# Side chains at a nanobody interface with ClpS

The target is ClpS, the bacterial adapter protein of the ATP-dependent Clp protease, and the binder is a 119-residue nanobody.

Target sequence: MSDPTTRDDATGVRTQTRTERRLKRPRMFKVLLHNDDYTTMEFVVYILQGVFHRNETDAMQIMLHVHKHGIGVAGVYTRDVAETRIQQVEALARSHEFPLRCSMEEA

Starting design: QWQLVESGGGLVQAGGSLRLSCTASGFTYPIEAMGWYRQTAGNEREWVAFIFSGGETTYADSVKGRFTISRDNAKNTVYLQMNSLKPEDTAVYYCATYVKERRRANDYWGQGTPVTVSS

Predicted starting complex, target first:
């Protein structure tokens, strides 16, 4: 995650006394859901609402996108949050005996 | 061979009501969800309401509180009760079914039912 505006790590100069003007942007990751032949549409909506905190409309739209295109973005988060959401999805899928796969890639 | 039979469209004044129906038959695999999309001229189809085989329902924000989807499981028929209709509800309404088949998810569509809401 390279950012040309974050050359603050090597400088000894502090130009911002307000301290909040230029915050580093954390690396962000897309969490991806993958379509499969066995996971039900209802379960995908369930995890989009429960794990990714999507409202009913967004959850349905994302699920339909995954259904039609094979893959879709469930949310965009910092690395640690994305990893946690993936672990939650995989645990829920296994407990319901669904092969739903979840992955991440840098946004 | 599968069939989706739609009915119930037409012309109605704003504030009025219509009930759409869609009967599914001939599907080899169990239907996982049934419901409705709608499409205005020049635009992509938009999701309206669905009912899952487990009975859960879901609605687009634009129709919540005005539209109600229900299912007669004995007949594989879904109904969309559309109340308090607005001119922006004018569209062709398509029945859609979703079936999980081995190796692929498939969706099936009706021929479309025009609904016109006059101001």

All structures and binding outcomes here come from computation, not measurement. Numbering runs sequentially along each chain, without an antibody scheme.

The starting design lays W47, F50, F52 and Y98 against a helical patch of the target that includes M41, M60 and L64. From CDR1, E32 hydrogen-bonds to the backbone of target M41. CDR2 lies beside target E42 and E56, while CDR3 reaches the target loop carrying D36 and D37. Each trial modifies the current lead, the best design so far, and every swap names a binder residue.

## 1. F52→R and R103→K

Benchmarked against the starting design, this variant ranks far lower for predicted binding. Binder F52 rests on target M41, E42 and M60, and the backbone of R103 bonds to target D37. The variant has no reliable pose. Putting a charge against two methionines is a plausible cause, but the swaps are not separated.

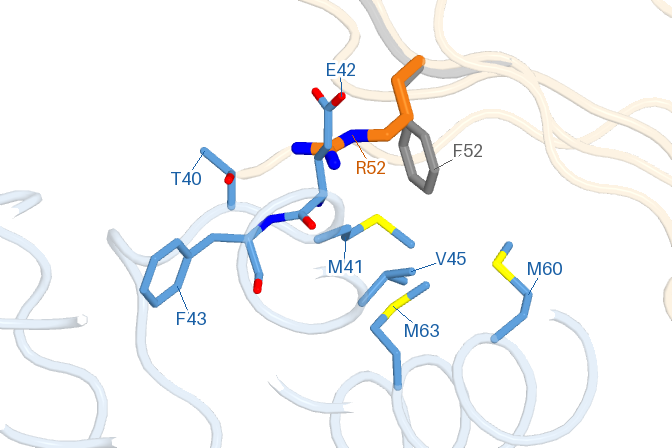
F52→R overlaid on the earlier pose near target M41, E42 and M60, with the old side chain gray, the new one orange and target residues blue. In every panel, a dashed line is a polar contact in that particular model; the text counts only contacts that most of the models share.

## 2. T58→D

T58→D is flagged for a large predicted affinity loss. The threonine hydrogen-bonds to target E56 and touches target M60; with aspartate, the binder cannot be placed with confidence. Repulsion between neighboring carboxylates is a likely reason.

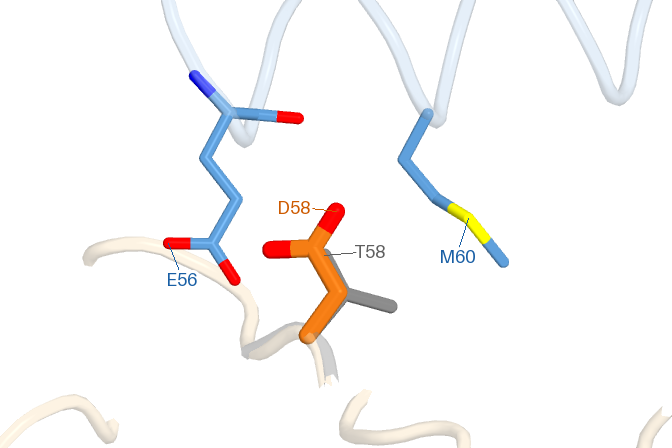
T58→D overlaid on the earlier pose beside target E56 and M60.

## 3. Y98→R

Upon Y98→R, the complex is predicted to form much less readily. The tyrosine, in CDR3, lies against target M41, L64 and H67, whereas the arginine variant has no dependable pose. A flexible, charged chain is probably a poor substitute for a ring on this largely nonpolar surface.

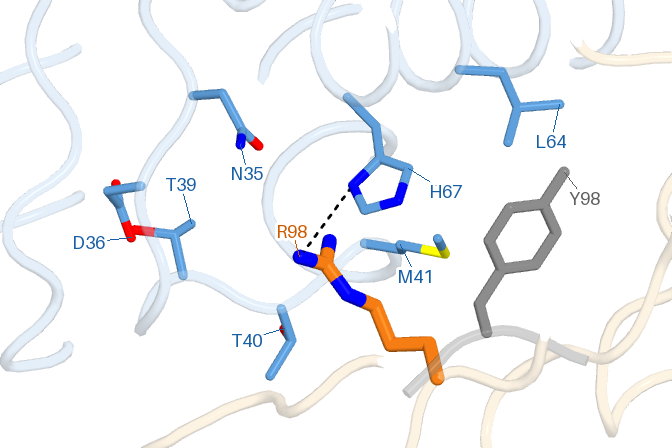
Y98→R with target M41, L64 and H67.

## 4. K100→F and R104→T

For these CDR3 swaps, the computed result is a large loss of binding relative to the current lead. K100 hydrogen-bonds to target N35 and the backbone of target D36, while R104 uses its own backbone to bond to target D37. The variant's placement is uncertain, and this trial alone cannot divide the blame.

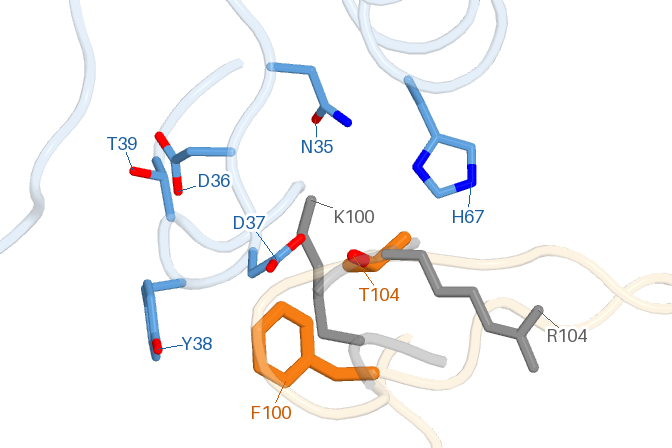
K100→F and R104→T overlaid on the earlier pose near target N35, D36 and D37.

## 5. K100→F

With K100→F alone, predicted affinity probably sinks below that of the current lead. No trustworthy pose emerges, but a phenyl ring cannot supply lysine's hydrogen bonds to the target loop. The loss is smaller than in trial 4, suggesting that R104→T adds harm there.

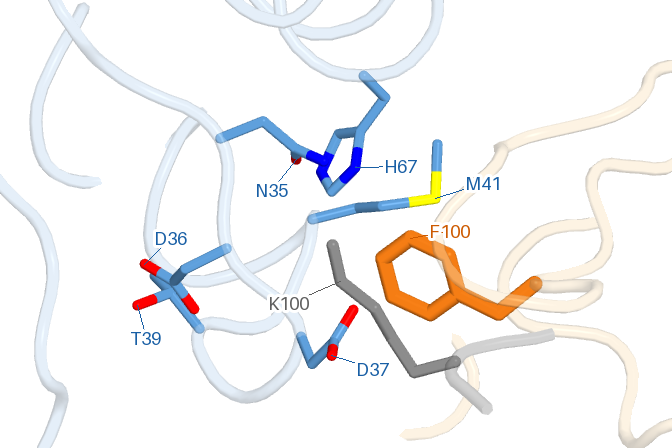
K100→F beside target N35, D36 and D37.

## 6. T58→K

Set against the current lead, T58→K ranks far higher for predicted binding and is carried forward. This CDR2 residue still touches target E56 and M60, but its hydrogen bond moves from target E56 to Q49. Binder F50 also gains contact with target L64. Lysine's length probably provides the reach, and its charge may suit the acidic surroundings where aspartate fares poorly.

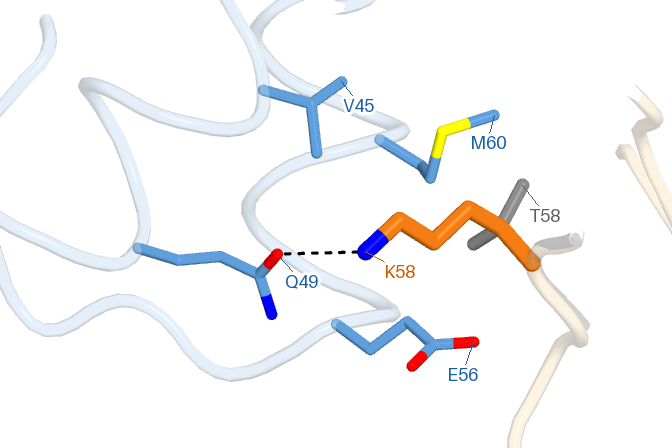
T58→K among target V45, Q49, E56 and M60.

## 7. E32→I

E32→I draws a flag for a steep drop in predicted affinity. Isoleucine still touches target M41, but gives up glutamate's hydrogen bond to that residue's backbone and its contact with target T40. Elsewhere, binder K58 loses its bond to target Q49, while binder D107 gains a salt bridge to target K68. Nonpolar contact apparently cannot replace the backbone bond.

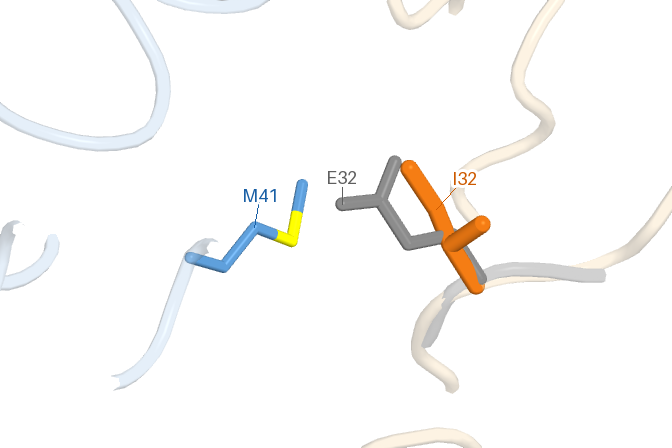
E32→I beside target M41, with the old binder overlaid on the new pose.

## 8. Y59→N

After Y59→N, the modelled complex forms about as readily, and the swap is not kept. Both residues bond to target E56 through their own backbone, which probably explains the tolerance at this CDR2 position. Binder K100 gains contact with target D37, and binder D61 loses a backbone bond to target T57.

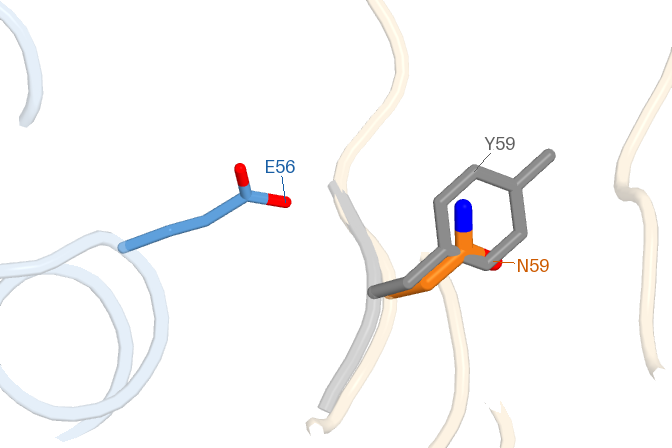
Y59→N beside target E56.

## 9. R102→E and D107→E

For this CDR3 pair, computed binding is roughly at parity with the current lead, and neither swap is retained. Position 102 only grazes target D37 with either charge. Position 107 goes from brushing target H67 to a salt bridge with target K68, and binder K100 gains contact with target D37. These added contacts bring no evident net benefit.

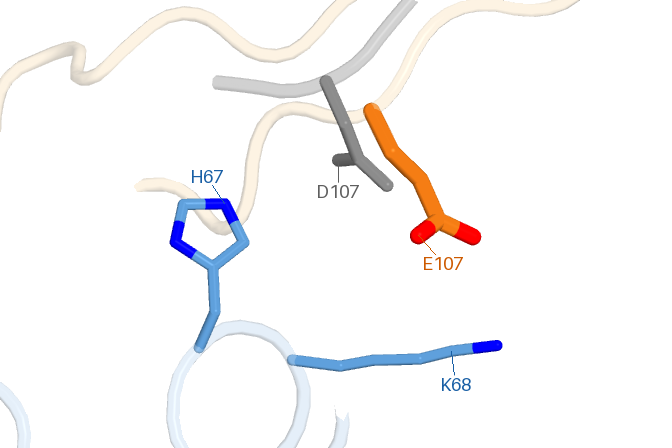
D107→E with target H67 and K68.

## 10. K58→N

With K58→N, affinity is expected to fall far below that of the current lead. Asparagine touches target E56 and M60 and bonds to target E56 in place of Q49, much as threonine does. New contacts from binder W47 to target Q61 and binder D61 to target T57 do not compensate. The series suggests that length, positive charge or both matter here.

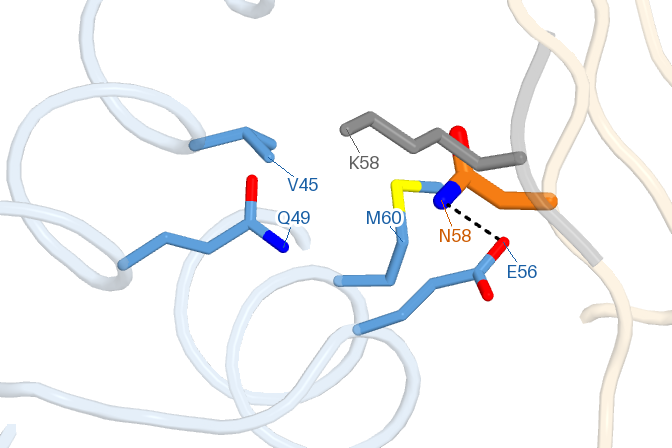
K58→N among target V45, Q49, E56 and M60.

## 11. E32→R

Compared with the current lead, E32→R ranks far lower for predicted binding. Arginine only skims target M41, losing the backbone bond and the contact with target T40. Gains elsewhere, including a salt bridge from binder K58 to target E56, do not offset this. As with isoleucine, the missing hydrogen-bond acceptor is a likely cause.

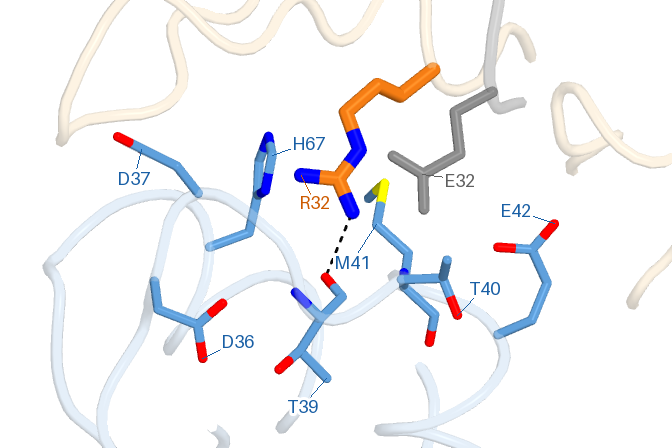
E32→R near target T40, M41 and E42.

## 12. F52→L

The flag on F52→L is a large predicted affinity loss. In the current lead, this CDR2 ring spans target M41, E42, M60 and M63; leucine reaches only E42. Binder F50 also loses target L64, and binder K58 its bond to target Q49. Being nonpolar seems insufficient without the ring's size and shape.

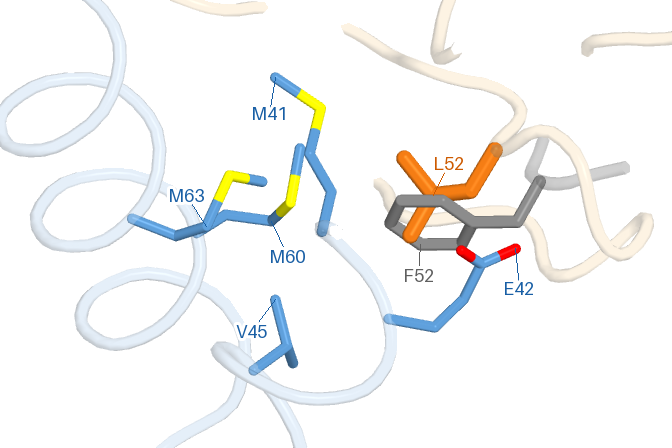
F52→L with target M41, E42, M60 and M63.

## 13. G54→S

Upon G54→S, the complex is predicted to form more readily, and the variant becomes the current lead. Glycine makes no steady target contact, whereas serine hydrogen-bonds to target E42. Binder A105 also settles against target H67. The small hydroxyl probably gives CDR2 an extra attachment without crowding its neighbors.

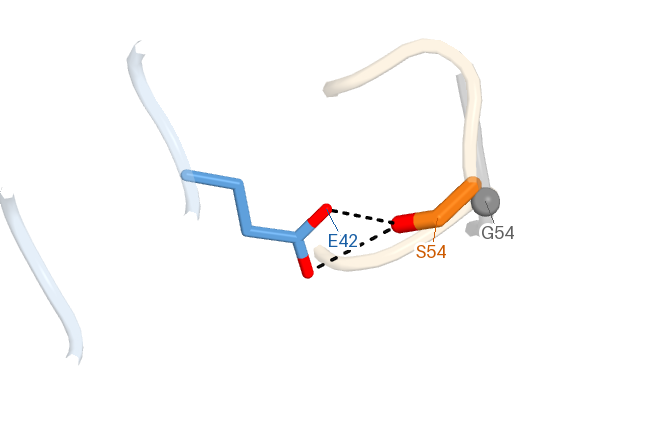
G54→S beside target E42.

## 14. F52→K

For F52→K, the computed result is a large binding loss relative to the current lead. The ring's contacts with target M41, E42, M60 and M63 give way to an unreliable pose. Together with leucine and the arginine-containing variant, this points to a preference for an aromatic ring among these methionines.

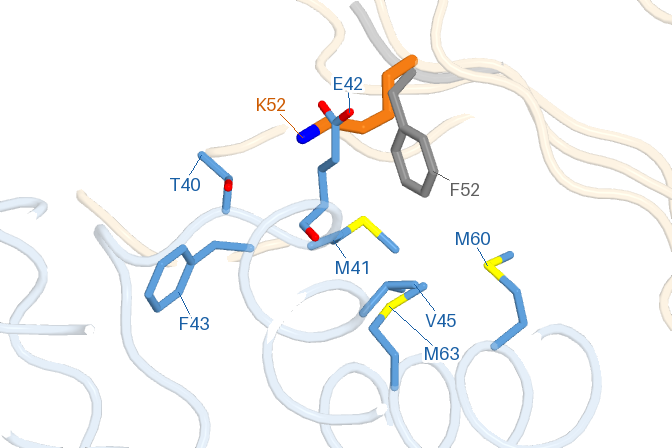
F52→K overlaid on the earlier pose near target M41, E42, M60 and M63.

## 15. K100→R and A105→L

This variant's predicted affinity probably rises above that of the current lead, and both swaps are kept. By this stage binder K100 only brushes target D37, Y38 and T40; arginine lies against target D37 and bonds to the backbone of target D37 and T39. Leucine keeps alanine's contact with target H67 and adds target M41.

Elsewhere, binder W47 gains a bond to target Q61 and binder K58 touches target V45, while binder E32 loses its packing against target M41. Better loop bonding and fuller nonpolar packing are both plausible, but neither swap is tested alone.

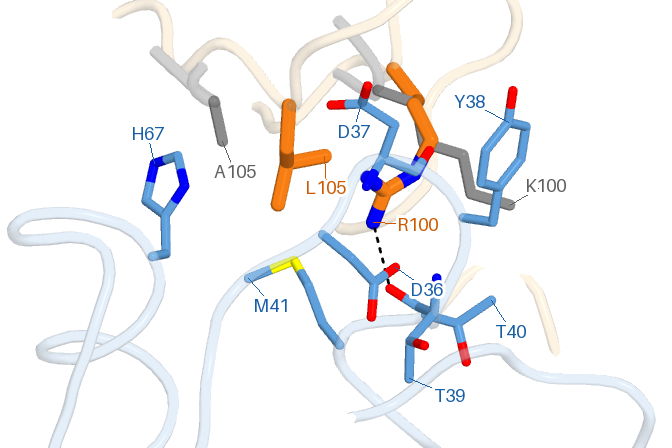
K100→R and A105→L with target D37, T39, M41 and H67.

## 16. L105→Y

Benchmarked against the current lead, L105→Y ranks lower for predicted binding, so leucine stays. Tyrosine retains target H67 but loses target M41, and binder K58 loses contact with target V45. The larger, rigid ring may fit beside the methionine less well than a branched chain.

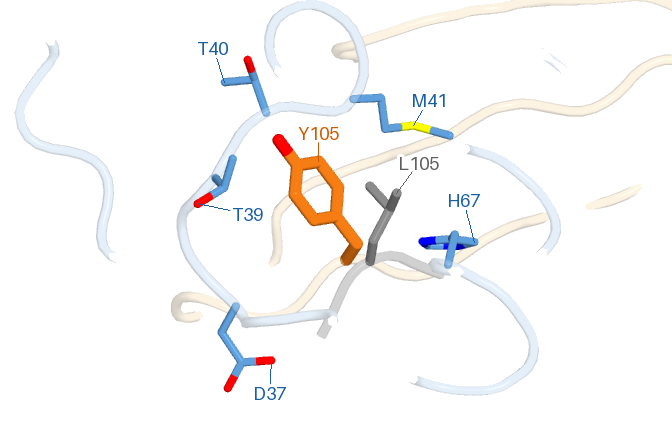
L105→Y near target M41 and H67.

## 17. E32→T and F50→Y

With these swaps, the complex is expected to form far less readily, and neither is kept. Binder E32 bonds to the backbone of target M41, and F50 in CDR2 rests on target M60 and L64; the variant cannot be reliably positioned. Threonine may be too short, or tyrosine's hydroxyl may be unwelcome on a nonpolar patch. Their effects cannot be separated.

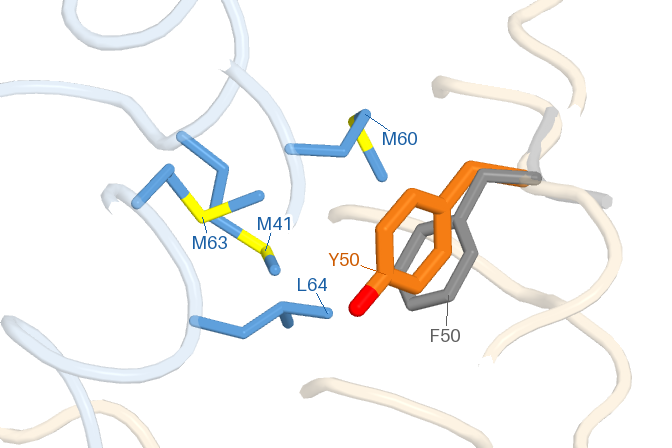
F50→Y overlaid on the earlier pose near target M41, M60, M63 and L64.

## The final design and what ClpS wants

The best design is that of trial 15, carrying G54→S, T58→K, K100→R and A105→L. It ranks far above the start for predicted binding, and its interface is modelled with confidence.

Final sequence: QWQLVESGGGLVQAGGSLRLSCTASGFTYPIEAMGWYRQTAGNEREWVAFIFSSGETKYADSVKGRFTISRDNAKNTVYLQMNSLKPEDTAVYYCATYVRERRRLNDYWGQGTPVTVSS

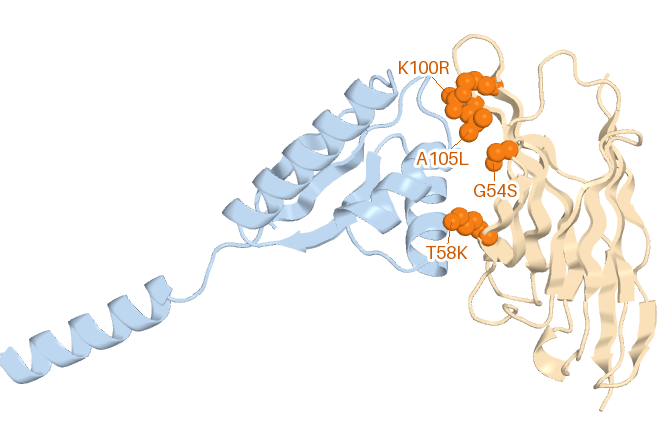
The final complex, with the target pale blue, the binder pale orange and side chains that differ from the start as orange spheres.

The predictions favor an aromatic core of binder W47, F50, F52 and Y98 over target M41, M60 and L64. The evidence is most direct for F52 and Y98, since F50 is changed only in a pair and W47 is never varied.

Around that core, they favor polar side chains that reach particular partners: glutamate at 32 for the backbone of target M41, serine at 54 for target E42, and lysine at 58 for target Q49. In CDR3, they favor the combination of arginine at 100, bonding to the target loop, and leucine at 105, against target M41 and H67.

The predictions argue against a charged or smaller residue at binder position 52, arginine at 98, isoleucine or arginine at 32, short or acidic residues at 58, and the aromatic rings tried at 100 and 105. Positions 59, 102 and 107 tolerate the swaps tried, and an added salt bridge does not by itself ensure better predicted binding.